# Fitting a minibinder to a polymer-forming cytoskeletal protein

The surface this binder covers has two characters: a greasy N-terminal helix with a nearby tryptophan-bearing loop, and a row of strands and turns rich in polar and charged side chains. It belongs to a polymer-forming cytoskeletal protein from Neisseriales.

The target sequence: MKIKHYLIMIMGLSSLVACGTISGSGDDNNQSANNNKSLWYVAPATISSGDQTLQNGKYSALTVGGDLTATQITVINDLQIESDASLTQVTVRDDSNVKGNLNATKCTFKDSTTIGGNISSIDTYFGNGIVFSGGSLMLSSRSKVIGNIVSKSTKPATIIIDKSTVKGNIQFTVAGGKVILQNKGKLIGQVTNGQIINQ

The starting binder, 77 residues in three helices: DDDDYEVLFKFEDEFDKLLEKHKNGGNFEEFVEEFVKLIKEFKKRMSKEFYETKFKQYLIEQMQFILVNFEKHLENQ

In silico complex, binder last:
């Protein structure tokens, strides 16, 4: 097949679903060695020692030694971030571990999510529960959690379910935890070591 | 009948198989036809709202990824 035909068909597919801007990422500083000759997938394992800003990429695994700011990336296996994560339109197909805070918008965390700090979630899906150690977890704008939420905080934590759904149990390690349901927030499950506050 | 995210994840599995089948290039027209057929099949299994938001978002990301990879191929000859 001629390469010109590939370009026409890819642009046609983009028009069929929705128009989007295509841009290449310049942040492939620690590219894995095995580039496949295939025309439609690149899935390198990537390890970075510092802060990263990534966009429009697909990674077989991603380890970031500092902060991650990412837009429109997919991680097929595990995501490991040693500091804070600010993620928009990111999909992780296996486990996610963020040592710092997570800010997620329109993301999909398909398997287990472990966060060392606070979580702010907008329109984001968590497919196999959340373990977090910060003082607060905010789920907003049609976020959804399947599975249990476990607070590992040594202080009473607050979970806000705002126009969002949790299907699973919520467990606080220390007494005095709060689960605040607002704007049609929904919890299908029980709360241990905390109380439900309906607003 | 399936939860919308379960339908999306099943689509991902089928799309991964499609990508593997066509990993060496060759017949791009066949790939496009199979991709469109797969989209139409799975659109029927999800709510309209999920299709118009989450599923379309996923499709756009996949197409952008394919296009970026294709541009890199052109640069490398």
């Amino acid at each position: 097949m001629k390469i010109k035909h590939y370009l026409i068909m890819i642009m046609g597919l983009s028009s069929l679903v929705a128009c989007g801007t295509i841009s290449g990422s310049g942040d492939d500083n620690n590219q894995s060695a095995n580039n496949n000759k295939s025309l439609w997938y690149v899935a390198p394992a990537t390890i970075s020692s510092g802060d990263q800003t990534l966009q429009n990429g697909k990674y077989s695994a991603l380890t970031v030694g500092g902060d991650l700011t990412a837009t429109q990336i997919t991680v097929i296996n595990d995501l490991q971030i040693e500091s804070d994560a600010s993620l928009t339109q990111v999909t992780v197909r296996d486990d996610s571990n963020v040592k710092g805070n997570l800010n997620a918008t329109k993301c999909t965390f398909k398997d287990s999510t472990t966060i060392g700090g606070n979580i702010s979630s907008i329109d984001t899906y968590f497919g196999n529960g959340i373990v977090f150690s910060g003082g607060s977890l905010m789920l907003s704008s049609r976020s959804k959690v399947i599975g249990n939420i476990v607070s590992k905080s040594t202080k009473p934590a607050t979970i806000i379910i705002d126009k969002s759904t949790v299907k699973g149990n919520i467990q606080f390690t220390v007494a005095g935890g709060k689960v605040i349901l607002q704007n049609k927030g929904k919890l299908i499950g029980q709360v241990t070591n905390g109380q439900i506050i309906n607003q | 009948d399936d939860d919308d995210y379960e339908v999306l994840f099943k689509f991902e599995d089928e799309f991964d198989k499609l990508l593997e089948k066509h990993k060496n290039g060759g017949n791009f027209e066949e790939f496009v036809e199979e991709f469109v057929k797969l989209i139409k099949e799975f659109k029927k299994r999800m709510s309209k709202e999920f299709y118009e938001t989450k599923f379309k978002q996923y499709l756009i990301e996949q197409m952008q990824f394919i296009l970026v990879n294709f541009e890199k191929h052109l640069e490398n000859q």

All structures and outcomes here are computed rather than measured, so real binding may differ. Each design makes substitutions in the template, the best binder so far.

## Glu12Ser + Glu29Gly + Met63Leu + Phe70Tyr

What if Glu12 gives up its salt bridge to target Lys110, while Phe70, against target Tyr6 and Ile10, gains a hydroxyl? Glu29 and Met63 only graze the target. The set is predicted to be harmful. No reliable pose emerges, leaving the cause open.

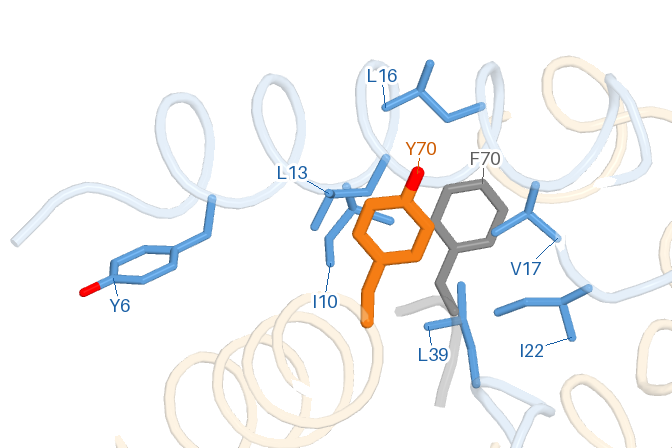
Phe70Tyr near target Tyr6 and Ile10, with the old side chain gray, the new one orange and target residues blue. In every panel, a dashed line is a polar contact in that particular model; the description keeps to bonds found in a majority of the models.

## Phe9Leu + Phe70Leu

Can leucine replace both Phe9, which lies on target Thr108, Lys110 and Tyr125, and Phe70 on the target helix? The swap is predicted to be harmful, with no dependable placement. Leucine stays greasy but may cover less surface than a flat ring.

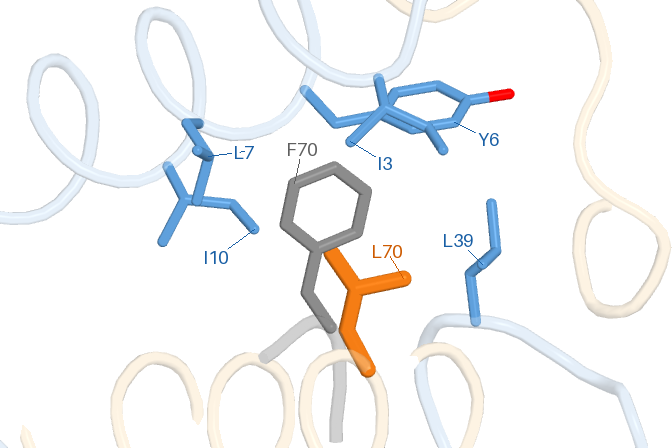
Phe70Leu, overlaid on the template's pose, near target Tyr6 and Ile10.

## Lys54Trp + Leu67Tyr

Do aromatics suit the places where Lys54 bonds to target Asp123 and Leu67 touches target Ile10? The prediction is a harmful change and an uncertain pose. Losing the lysine's salt bridge could be responsible, as could crowding at position 67.

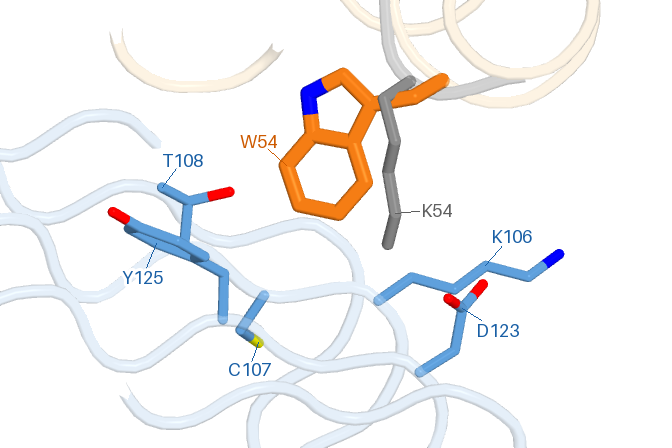
Lys54Trp, overlaid on the template's pose, near target Asp123 and Tyr125.

## Gly25Trp + Lys54Trp

What if the same lysine is replaced along with Gly25, a loop residue brushing target Leu39? This too is predicted to be harmful, without a settled pose. Suspicion falls on the shared loss of Lys54, though neither design isolates it.

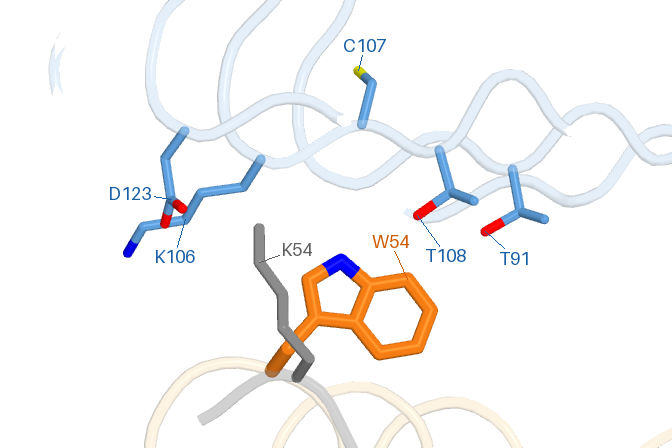
Lys54Trp, overlaid on the template's pose, near target Lys106 and Asp123.

## Glu12Asp + Glu71Met

Can a shorter acid take over Glu12's pairing with target Lys110, while Glu71, with no steady partner, turns hydrophobic? The pair is predicted to be harmful. The complex is too uncertain to show why.

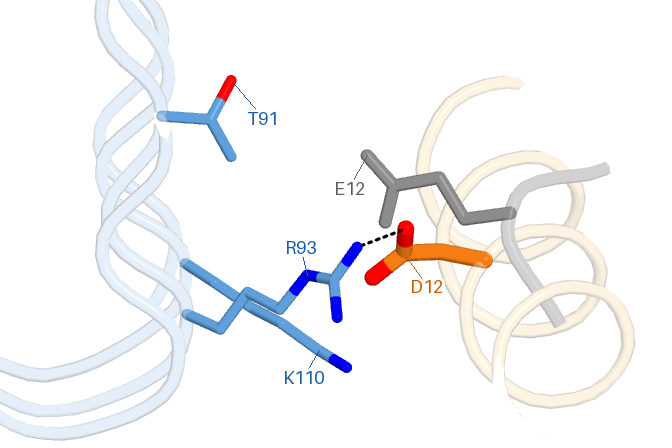
Glu12Asp beside target Thr91, Arg93 and Lys110.

## Asp2Glu + Lys54Pro + Leu67Lys + Phe70Arg

How do charges fare where Leu67 and Phe70 meet target Ile10, with proline replacing target Asp123's partner? Asp2 has no lasting contact. The combination is predicted to be harmful, and no clear pose results. Charges plausibly suit the greasy patch poorly, and proline may distort the binder's third helix.

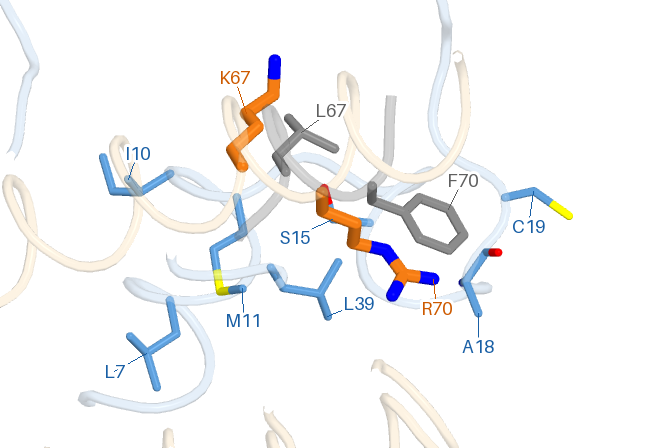
Phe70Arg and Leu67Lys near target Leu7, Ile10 and Met11.

## Ile66His + Val68Lys

What happens when Ile66, resting on target Trp40, and the unengaged Val68 both turn polar? The effect is predicted to be harmful. Placement is unreliable, but histidine may be a poorer hydrophobic partner for the tryptophan.

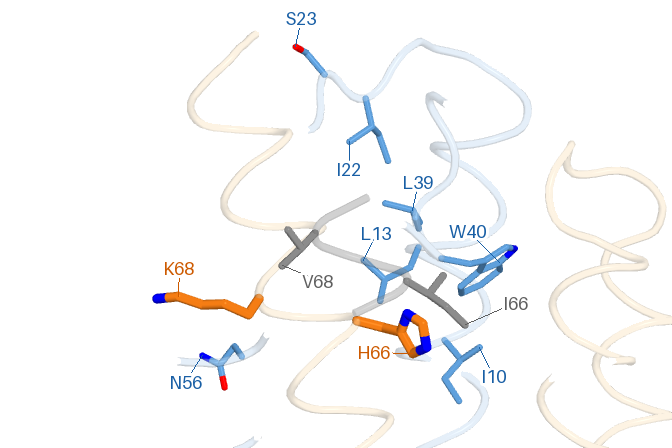
Ile66His and Val68Lys near target Leu39, Trp40 and Asn56.

## Tyr5Val + Asn69His

Is there room for change where Tyr5 meets target Tyr125 and Asn69 meets target Leu39? These substitutions are predicted to be harmful, leaving the pose unresolved. Valine's short reach and low helix preference could both contribute.

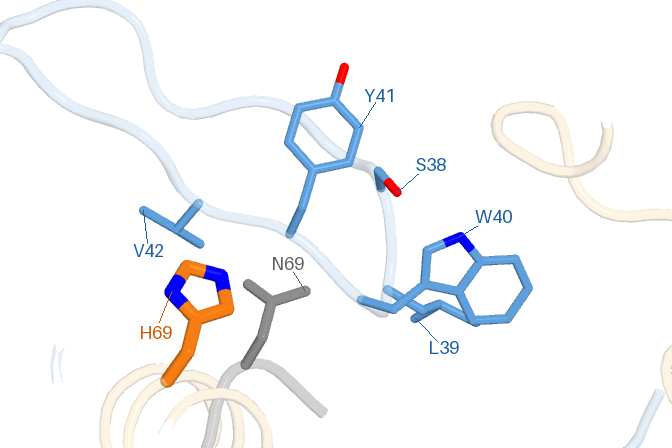
Asn69His, overlaid on the template's pose, near target Leu39 and Trp40.

## Glu12Met + Glu61Gln

What about neutralizing two acids, Glu12 opposite target Lys110 and Glu61 at the fringe of target Gln72 and Gln89? This is predicted to be very helpful, and the design becomes the template.

In a shifted pose, Met12 lies against target Thr91 and Arg93, while Gln61 rests on target Gln72 and hydrogen-bonds to the backbone of target Gln89. Binder Asp13 gains a salt bridge to target Arg93, and binder Gln62 a hydrogen bond to target Thr74. This wider network seems to outweigh the lost salt bridge, though neither substitution can claim sole credit.

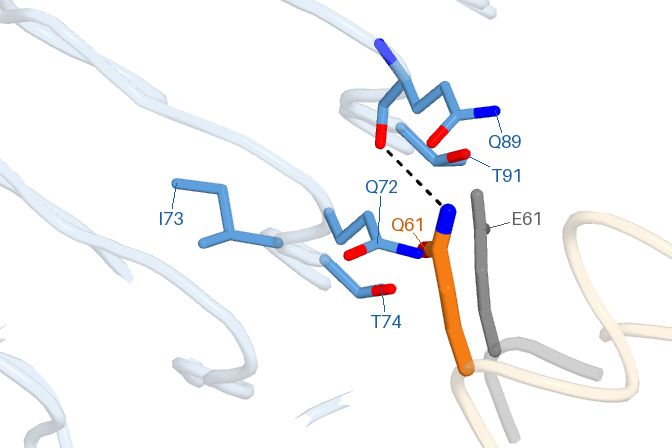
Glu61Gln among target Gln72, Thr74 and Gln89.

## Tyr5Leu + Val36Ile + Gln61His + Leu74Arg

Can Gln61 change along with Tyr5, Val36 and Leu74, which touch target Tyr125, Leu16 and Ile3 respectively? The result is predicted to be very harmful, with no trustworthy pose. Histidine may miss glutamine's backbone bond, and arginine brings charge to a greasy contact.

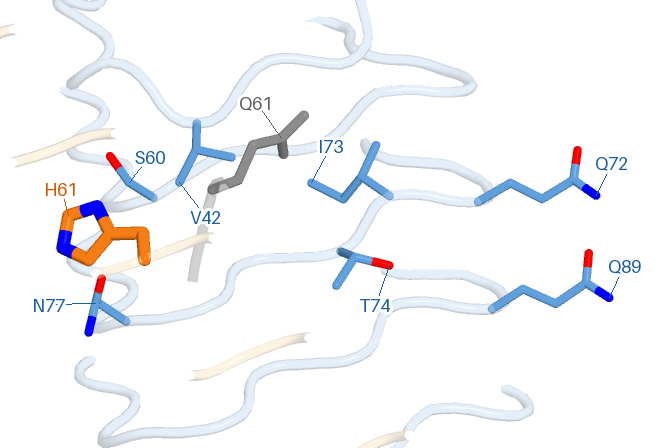
Gln61His near target Gln72, Thr74 and Gln89.

## Tyr5Phe + Phe9His + Met12Phe + Gln61Asn

What if Tyr5, Phe9 and Met12, covering the target strands from Tyr125 to Thr91, change while Gln61 shortens? Prediction marks this as very harmful. The pose is doubtful, but asparagine may fall short of target Gln89, and the altered rings may fit less well.

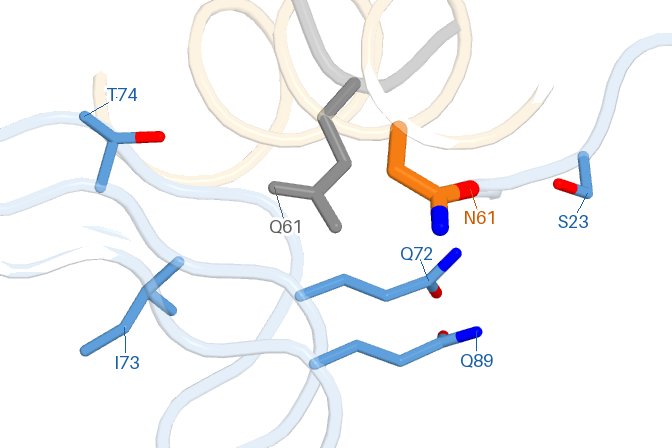
Gln61Asn, overlaid on the template's pose, near target Gln72 and Gln89.

## Lys40Glu + Gln57Glu

Does an acid suit position 57, where glutamine touches target Gln89 and bonds to the backbone of target Lys106? Binder Lys40 has no steady partner. The pair is predicted to be harmless, about level with the template, and is not adopted. Glu57 forms a salt bridge with target Lys106, but the pose shifts and binder Met63 leaves target Leu13, perhaps an even trade.

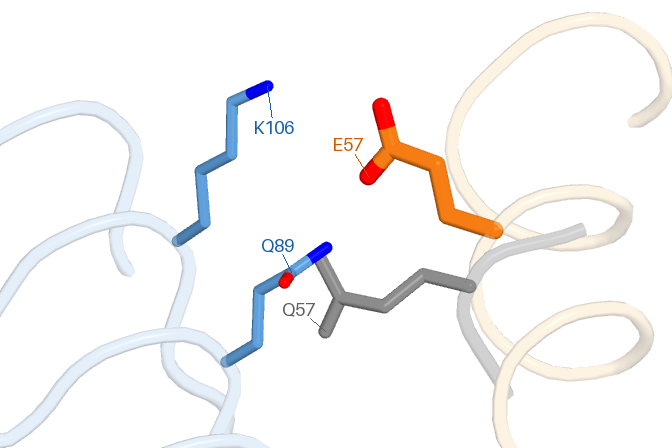
Gln57Glu beside target Gln89 and Lys106.

## Lys40Glu + Gln57Glu + Met63Ile + Leu67Ala

What if that pair is joined by substitutions at Met63, on target Leu13, Ser14 and Val17, and Leu67, on target Ile10? Together they are predicted to be helpful, and all four enter the template.

Glu57 again pairs with target Lys106. Ile63 takes over target Ile10, while Glu40 and Ala67 make no steady contact. Since the first pair changes little alone, the gain probably involves positions 63 and 67, whose compact side chains may let the helices settle differently.

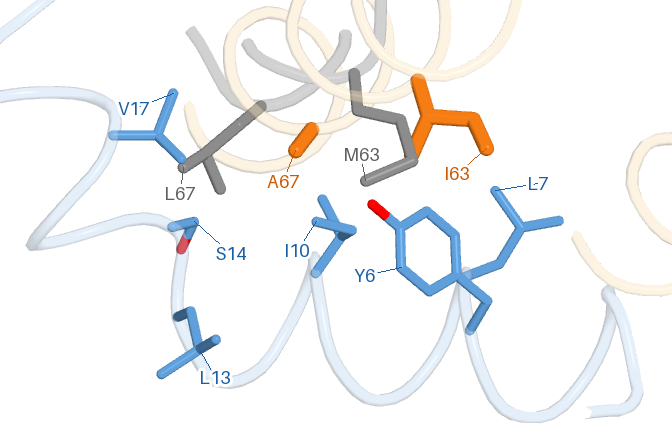
Met63Ile and Leu67Ala near target Ile10, Leu13 and Ser14.

## Glu30Lys + Glu71Leu

Do two glutamates without stable target contacts matter? Replacing them is predicted to be harmless, and the template stays. As the pose shifts, Leu71 skims target Ser14 and binder Leu59 meets target Ile3, apparently adding little. Lys30 remains unengaged.

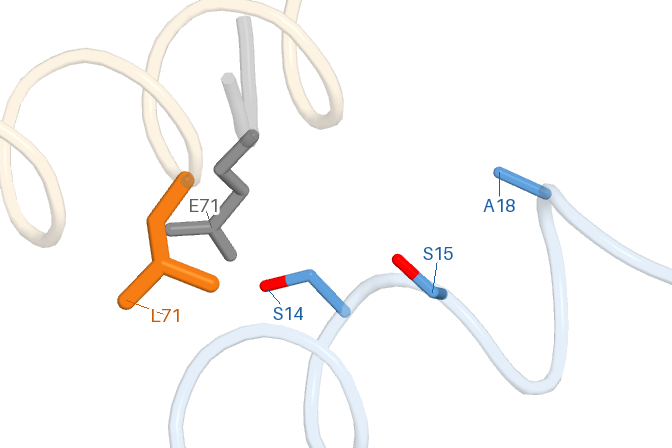
Glu71Leu near target Ser14, Ser15 and Ala18.

## Asp2Pro + Phe9Leu + Gln62His + Gln64Met

Asp2 now pairs with target Lys144 and Lys167, Gln62 bonds to target Lys58 and Thr74, and Gln64 grazes target Asn56 and Gln72. What if all three change, along with Phe9 on the strands? The set is predicted to be very harmful and yields no convincing pose. Losing salt bridges and ring packing together is a plausible cause.

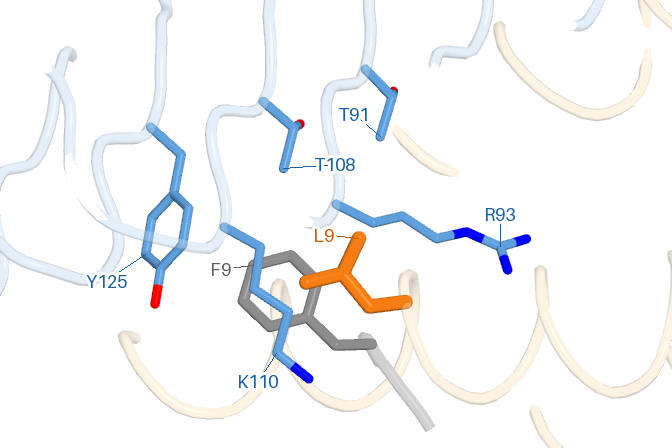
Phe9Leu near target Thr108, Lys110 and Tyr125.

## Glu6Lys + Lys10Gln + Ile60Gln + Phe70Tyr

What comes of changing three residues without steady contacts, plus Phe70, now only brushing target Trp40? The design is predicted to be helpful and becomes the template.

The pose moves, bringing Gln60 onto target Leu16 and Tyr70 onto target Ile3 and Leu39, while binder Ile63 leaves target Ile10. Lys6 and Gln10 stay unengaged. The new packing may explain the gain. Phe70Tyr also appears in the first, unfavorable design, so its companions or surroundings probably matter.

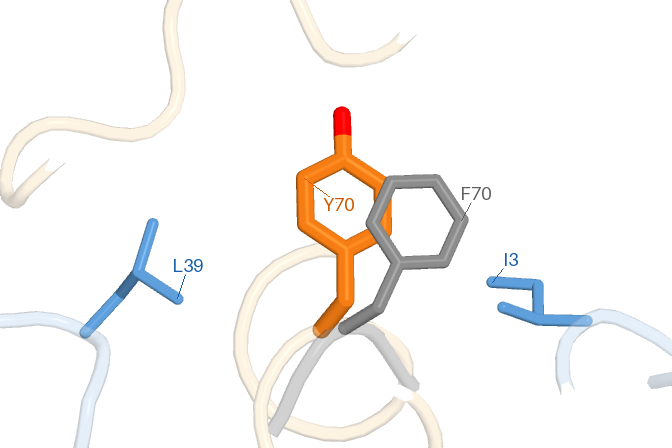
Phe70Tyr beside target Ile3 and Leu39, with the old binder overlaid on the new pose.

## Asp2Glu + Phe9Leu + Glu71Gln + His73Lys

Can broadly similar residues replace Asp2 at the target's lysine pair, Phe9 on its strands, Glu71 on its Ile3 and His73 on its Leu39? The exchange is predicted to be very harmful.

Glu2 loses both salt bridges and Leu9 keeps only target Lys110. Gln71 moves to target Ser15, while Lys73 retains its partner. New contacts in the shifted pose, including binder Asp3 with target Lys144, apparently cannot compensate.

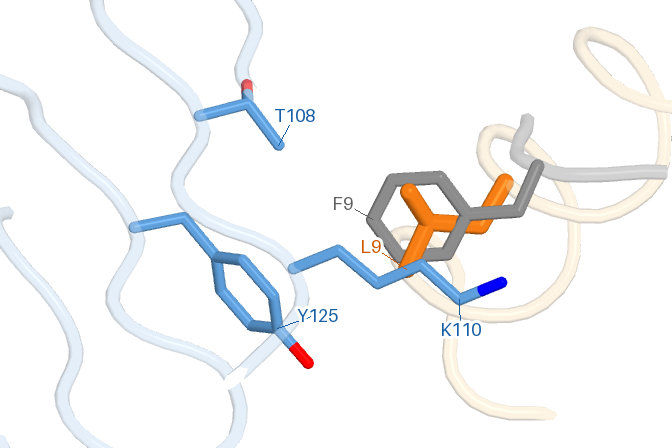
Phe9Leu with target Thr108, Lys110 and Tyr125.

## Phe9Met + Asn24Lys + Gly25Pro + Gln62Ser

Could methionine fill Phe9's place on the strands while Gln62, bonded to target Lys58, shrinks? Asn24 and Gly25 lightly touch the target loop around Leu39. This design is predicted to be very harmful.

Met9 keeps target Thr108 and Lys110 but misses Tyr125, Ser62 has no steady partner, and Lys24 and Pro25 merely skim target Lys37. The missing ring contact and hydrogen bond are likely contributors.

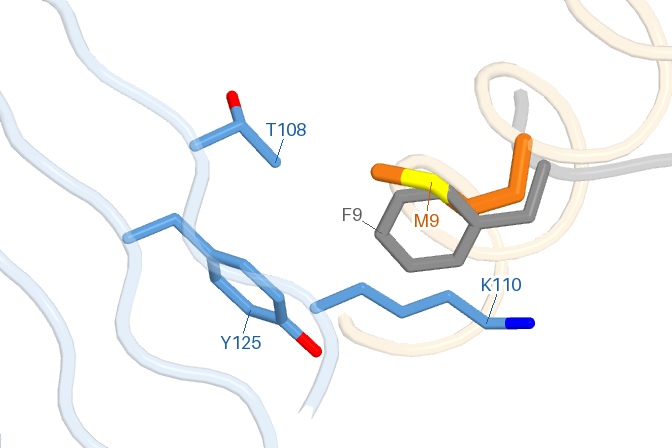
Phe9Met with target Thr108, Lys110 and Tyr125.

## What this target wants

The best design carries Glu6Lys + Lys10Gln + Glu12Met + Lys40Glu + Gln57Glu + Ile60Gln + Glu61Gln + Met63Ile + Leu67Ala + Phe70Tyr, together predicted to be very helpful relative to the start.

Its sequence: DDDDYKVLFQFMDEFDKLLEKHKNGGNFEEFVEEFVKLIEEFKKRMSKEFYETKFKEYLQQQIQFIAVNYEKHLENQ

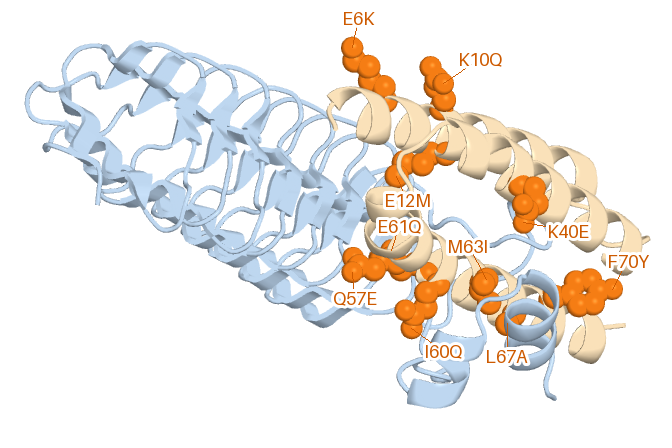
The final complex, with the target pale blue, the binder pale orange and substituted side chains as orange spheres.

On the strands, the predictions favor binder Tyr5 and Phe9 against target Tyr125, and Met12 over target Thr91 and Arg93. Complementary charges surround them: binder Asp2 faces target Lys144 and Lys167, Asp13 and Asp16 face target Arg93, Lys54 faces target Asp123, and Glu57 faces target Lys106. Glutamines at binder positions 61 and 62 supply hydrogen bonds.

Against the target's helix and Trp40 loop, they favor hydrophobic packing from binder Leu19, Phe28, Ile63, Phe65, Ile66 and Tyr70, with a small alanine at 67.

They disfavor designs that replace binder Tyr5, Phe9, Lys54, Gln61 or Gln62, make position 66 polar, or put positive charge at 67 and 70. Because substitutions always come in groups here, these are patterns across designs, and no single residue's contribution is established.